A phenylalanine near the end of a helix offers its aromatic ring at one side of the binding site on this target, a PEP-utilising enzyme mobile domain-containing protein from Nocardia. The rest of the site combines small and hydrophobic side chains with a few acidic ones and stretches of accessible backbone.

Target sequence: MPEAPIVTGVAASRGVVAGPVRLVRGVDDFDVVEPGDVIVCRVTDPSWTALFGVAAAVVTETGGILSHAAIVAREFGIPAVVAAEGAMETLANHRNISVDGTKGHVHAARSTHH

Starting binder, a 67-residue minibinder: MKLSREELRAERDRYKRRMARMEEFLEDLEEEVRETGDEDLREQYEKIREDHRRLKAKFIRKYAGVQ

The two are predicted to dock like this:
């Protein structure tokens, strides 16, 4: 049965992947990012580009199909949802999420056992 | 969840390719800095390069036992 997304936005880069939620508010949060995290932030700028090398997916609150996050995510082949208003507040309550960059949807996900 | 050795290798190889693409991006950015002499771009390059170095170190540690 399909479940409703907990966050919606613009489908910026296709693909579906699940991973742990990593809220990134600024450069001070870069140290806690681990490979395979789903990066959730308000907006990216070019100085944040290194995060795309390790992110499973990216969700941003602002931007559009031609934003930095969208362009870089497509270039690196990373699922991405942009313009996902309220994403940081909503996703702060979840440990793991599934990002559907094809549909622009984010769903709650159960933790894979690690 | 315990991934099989084959699954861990596939995961490692996927992120290894992303790291290689990031390194290509940094090479291109370094050349642009050299060509333009733009100090703001230089600062951006240096930050991205250092962040990449730290994240790559985490990647290496995460997959250290995978052959």
């Amino acid at each position: 049965m399909p479940e409703a997304p907990i966050v919606t936005g613009v489908a910026a880069s296709r693909g579906v992947v699940a991973g742990p939620v990593r809220l990134v508010r600024g450069v001070d949060d870069f140290d806690v990012v681990e490979p395979g995290d789903v990066i959730v932030c308000r907006v990216t700028d070019p100085s944040w580009t290194a995060l795309f090398g390790v992110a499973a997916a990216v969700v941003t609150e602002t931007g559009g199909i031609l934003s930095h996050a969208a362009i870089v995510a497509r270039e690196f082949g990373i699922p991405a949802v942009v313009a996902a208003e309220g994403a940081m507040e909503t996703l702060a309550n979840h440990r793991n999420i599934s990002v559907d960059g094809t549909k622009g949807h984010v769903h709650a996900a159960r933790s894979t056992h690690h | 969840m315990k991934l099989s050795r084959e699954e861990l290798r596939a995961e490692r190889d996927r992120y290894k390719r992303r790291m290689a693409r990031m390194e290509e991006f940094l090479e291109d950015l370094e050349e642009e800095v050299r060509e333009t002499g733009d100090e703001d771009l230089r600062e951006q390059y240096e930050k991205i390069r250092e962040d990449h170095r730290r994240l790559k170190a985490k990647f290496i540690r995460k997959y250290a036992g995978v052959q």

However plausible they look, all structures and binding effects here are computed, and none is measured.

At the start, helix 1 of the binder lies against that phenylalanine, F76, and the target's T49, A50, G53 and V54. Helix 2 shares part of this surface and also covers the target from V27 to P35. Each mutant is built on the baseline, the best design up to that point, and compared with it.

## Mutant 1: F25Y

In this binder, F25Y is predicted to boost binding. Position 25, on helix 1, rests against the target's T49 with either side chain. Tyrosine keeps the ring and adds a hydroxyl, which may suit a partly exposed spot beside a threonine, though no new hydrogen bond appears to explain the gain. F25Y enters the baseline.

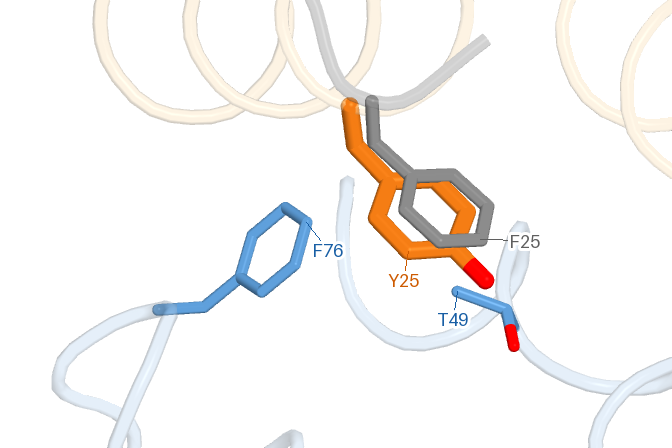
F25Y beside the target's T49 and F76, with the old side chain in gray, the new one in orange and target residues in blue. The close-ups each come from a single predicted structure, whose polar contacts are dashed; the description keeps to bonds found in a majority of the models.

## Mutant 2: K2H

With K2H in place, the target is expected to be engaged about as well as by the baseline. Position 2 lies in the binder's N-terminal loop, where neither lysine nor histidine keeps hold of the target, so the lysine's charge probably matters little. K2 stays.

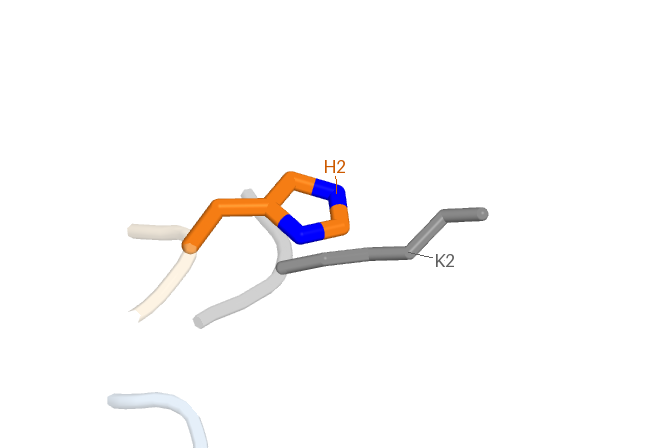
K2H, with no target residue near enough to be drawn.

## Mutant 3: K58H+K62F

When K58H+K62F is introduced into the baseline, predicted binding is greatly weakened. Both lysines sit on helix 2. K58 hydrogen-bonds to the backbone of the target's D31 and V33, forms a salt bridge with its E34 and leans on its P35, while the binder's K62 hydrogen-bonds to the backbone of that same proline.

The mutant cannot be placed reliably on the target, so its contacts are unknown. Histidine is shorter than lysine and mostly neutral, and the phenylalanine side chain donates no hydrogen bond, so the polar network is probably lost. The harm cannot be assigned to either substitution alone, and both lysines are kept.

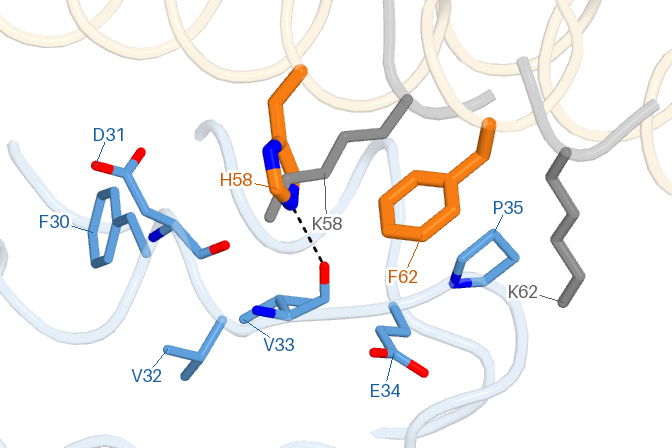
K58H+K62F with the target's F30, D31, V32, V33, E34 and P35.

## Mutant 4: Q44L+K47F

When Q44L+K47F is applied, contact with the target should strengthen. In the baseline, these helix 2 residues have little reach: Q44 meets the target's P46, and K47 its S47. The new leucine covers both, and the new phenylalanine adds the target's V27 and F30 while keeping S47. Nearby, the binder's D51 shifts from the target's F30 to A50, and the binder's I48 and L55 let go of the target's S47 and V33, respectively.

Nonpolar side chains plausibly match this hydrophobic patch better than polar ones, although the share of each substitution is unknown. Both are carried forward.

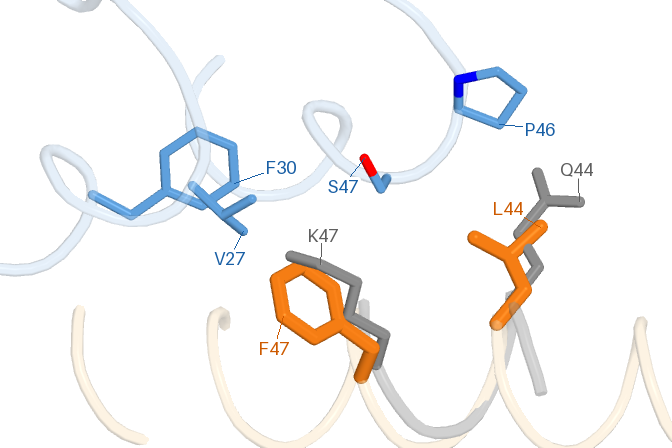
Q44L+K47F with the target's V27, F30, P46 and S47.

## Mutant 5: L44F

In this binder, L44F sharply reduces computed binding. Leucine touches the target's P46 and S47, whereas phenylalanine keeps only P46, and the binder's I48 picks up the serine. So small a rearrangement hardly explains so large a loss, but a bulky, rigid ring may fit poorly against this part of the target. L44 is retained.

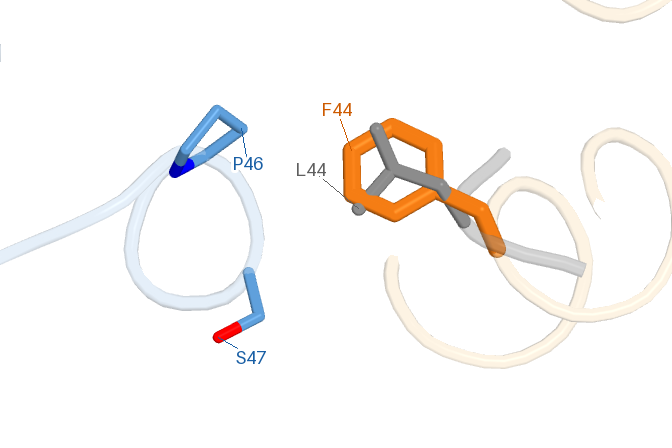
L44F next to the target's P46 and S47.

## Mutant 6: L3Y

With L3Y in place, modelled engagement of the target roughly matches the baseline. Leucine in this N-terminal loop position has no lasting contact, and tyrosine only grazes H114 at the very end of the target chain, outside the main site. The substitution is not adopted.

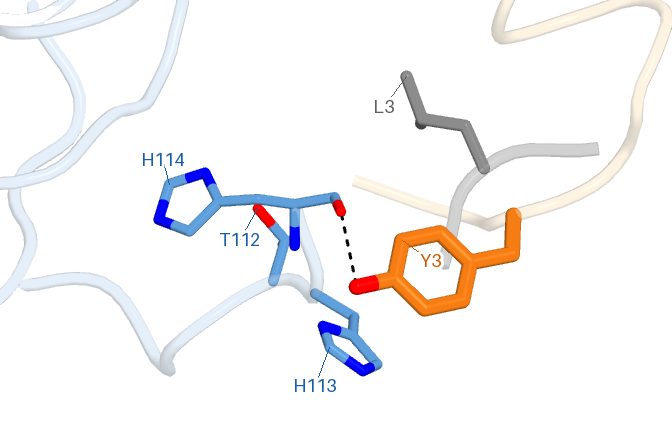
L3Y near the target's T112, H113 and H114.

## Mutant 7: L3I+E11D

When L3I+E11D is introduced, predicted binding is left essentially unchanged. Both substitutions are conservative, one in the binder's N-terminal loop and one on helix 1, and neither position holds the target before or after. The baseline stands.

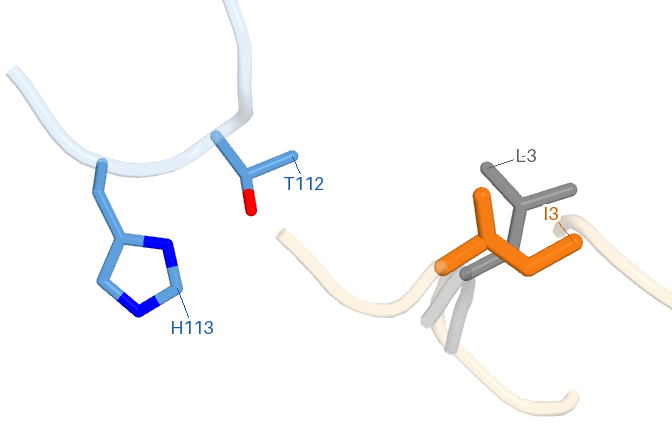
L3I near the target's T112 and H113.

## Mutant 8: I48V

When I48V is applied, the hold on the target is expected to persist at about the same strength. Isoleucine on helix 2 lies against the target's T49 and A50, while valine, a carbon smaller, lies against S47 and A50. Either branched hydrophobic side chain seems adequate here, and I48 remains.

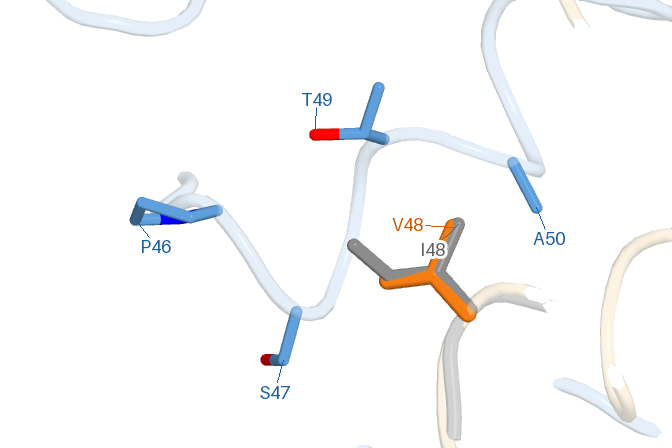
I48V with the target's P46, S47, T49 and A50.

## Mutant 9: R21Q

In this binder, R21Q does not appreciably alter predicted binding. Arginine on helix 1 hydrogen-bonds to the backbone of the target's E75 and rests on its F76, and glutamine does both too. This suggests that a hydrogen-bond donor with enough reach serves here without a positive charge. The baseline keeps R21.

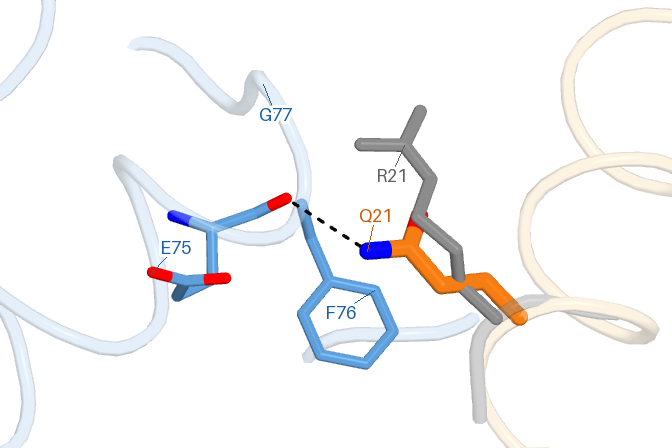
R21Q with the target's E75, F76 and G77.

## Mutant 10: Y25T

With Y25T in place, the target is predicted to be engaged far worse than by the baseline. Tyrosine on helix 1 covers the target's T49, but the threonine mutant has no dependable bound arrangement to inspect. Phenylalanine and tyrosine both support the contact, so the likely need is a ring's size and reach, which a hydroxyl on a short side chain cannot replace. Y25 stays.

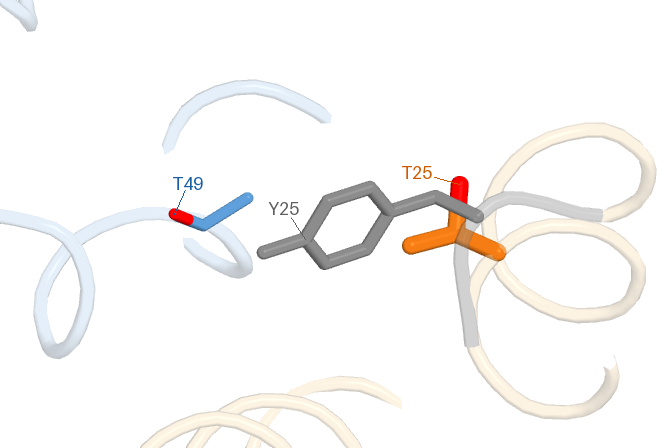
Y25T beside the target's T49, with the mutant laid onto the baseline's pose.

## Mutant 11: L55I

When L55I is introduced into the baseline, computed binding is weakened. From helix 2, both isomers touch the target's A50, L51 and V54, and the binder's K62 even gains packing against the target's P35. The contacts therefore do not explain the loss. Isoleucine branches closer to the backbone, which may cost some fit or helix stability. L55 is kept.

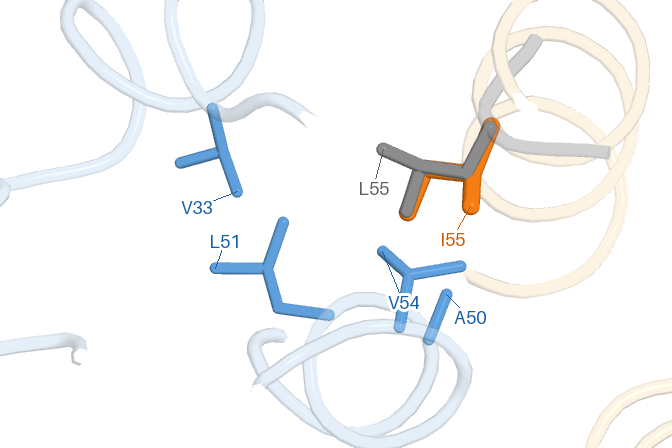
L55I among the target's V33, A50, L51 and V54.

## Mutant 12: D51N+R54N

When D51N+R54N is applied, predicted binding should hold about steady. On helix 2, D51 sits against the target's A50, whereas N51 merely brushes that alanine and the target's F30. The binder's R54 forms a salt bridge with the target's D31 that N54 does not replace, and the binder's L55 regains the target's V33. The salt bridge appears dispensable, unless the other changes offset its loss. Neither substitution is carried forward.

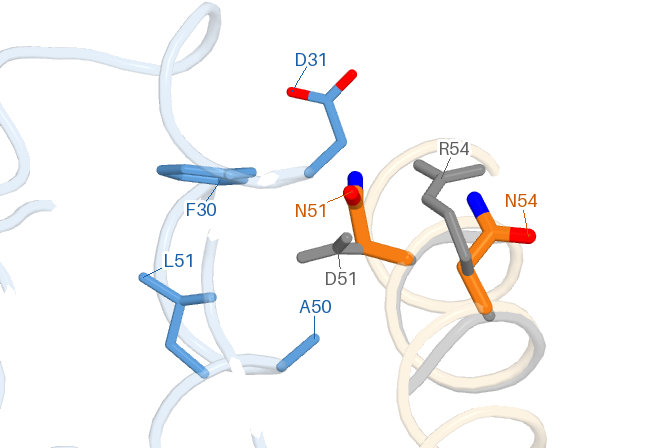
D51N+R54N with the target's F30, D31, A50 and L51.

## Mutant 13: M22V

In this binder, M22V boosts modelled binding. Methionine on helix 1 touches the target's T49, A50 and F76, and valine keeps A50 and F76. Elsewhere, the binder's Y15 gains the target's G36 and A56, while the binder's I48 trades the target's A50 for S47. One reading is that the shorter side chain lets helix 1 settle more snugly along the surface. M22V joins the baseline.

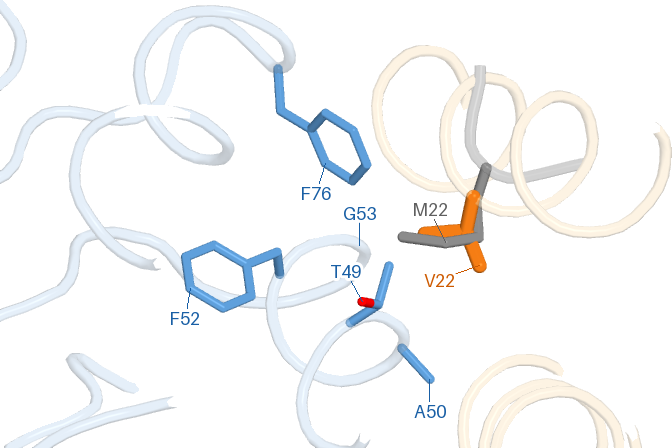
M22V with the target's T49, A50, F52, G53 and F76.

## Mutant 14: K2N

With K2N in place, the target is predicted to be held about as well as by the baseline. Asparagine, like lysine and histidine, finds no stable partner on the target from this loop position. K2 is left as it is.

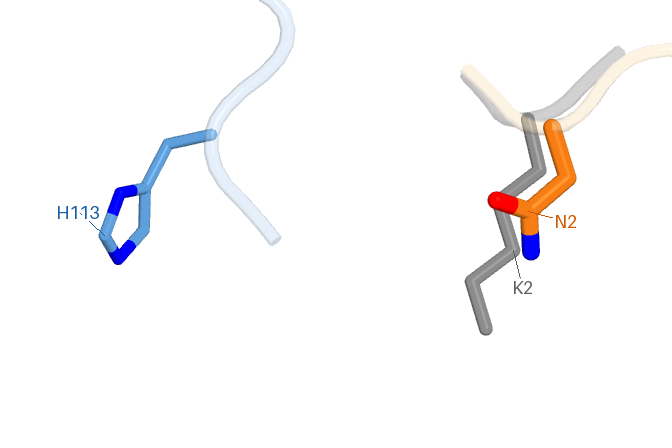
K2N near the target's H113.

## Mutant 15: M1F

When M1F is introduced, computed binding stays essentially the same. The binder's first residue touches the target's T112 in the starting design, but it has no persistent contact in the current baseline, and phenylalanine creates none. M1 remains.

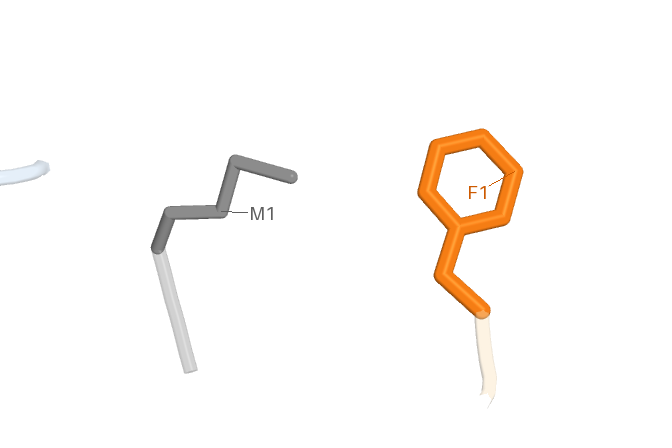
M1F with the old binder laid onto the new pose, and no target residue close enough to be drawn.

## Mutant 16: Y15T

When Y15T is applied, binding is expected to persist largely unchanged. Tyrosine on helix 1 spreads over the target's G36, V54, A55 and A56, whereas threonine keeps only V54. The binder's R18 meanwhile gains a hydrogen bond to the backbone of the target's F76. That bond may compensate, or the ring's extra contacts may be worth little, which cautions against crediting them for the effect of M22V. Y15 is retained.

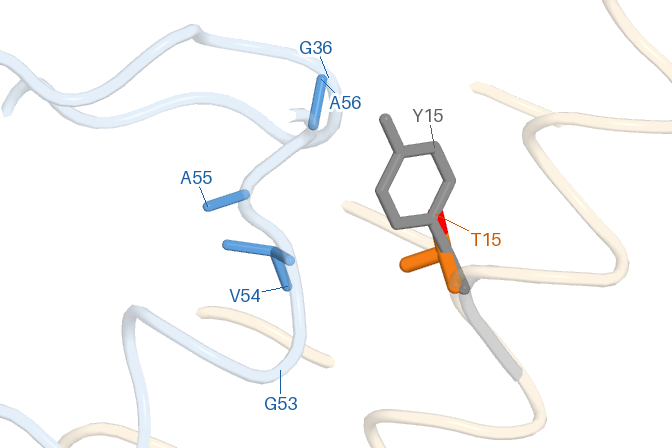
Y15T with the target's G36, G53, V54, A55 and A56.

## The resulting design

The best design overall is mutant 13, which carries M22V+F25Y+Q44L+K47F and is predicted to bind far better than the start, with a confidently modelled interface.

Final sequence: MKLSREELRAERDRYKRRMARVEEYLEDLEEEVRETGDEDLRELYEFIREDHRRLKAKFIRKYAGVQ

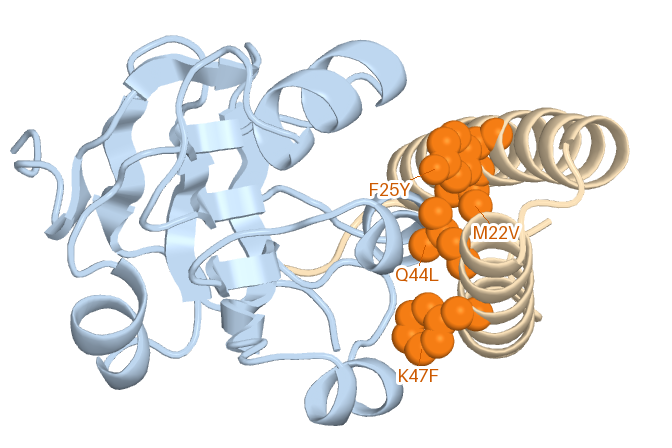
The whole final complex, with the target in pale blue, the binder in pale orange and the side chains that differ from the start as orange spheres.

## What the target wants

The predictions favor closely sized hydrophobic side chains across the site. On helix 1, that means an aromatic ring at position 25, preferably tyrosine, over the target's T49, and a compact valine at 22 against its A50 and F76. On helix 2, it means leucine at 44 together with phenylalanine at 47 for the target's V27, F30, P46 and S47, and leucine at 55 for its A50, L51 and V54. Either isoleucine or valine serves at 48.

Around this core, the predictions favor long hydrogen-bond donors that reach the target's backbone, especially the binder's K58 and K62 as a pair along the target's D31 to P35. Position 21 accepts arginine or glutamine. The binder's R18 and M19 also sit in the interface, but no mutant tests them.

The changes to avoid are replacing those two lysines with ring-bearing side chains, shrinking position 25 to threonine, enlarging 44 to phenylalanine and, less severely, putting isoleucine at 55. The substitutions tried in the binder's N-terminal loop and at positions 11, 15, 51 and 54 make little difference to predicted binding.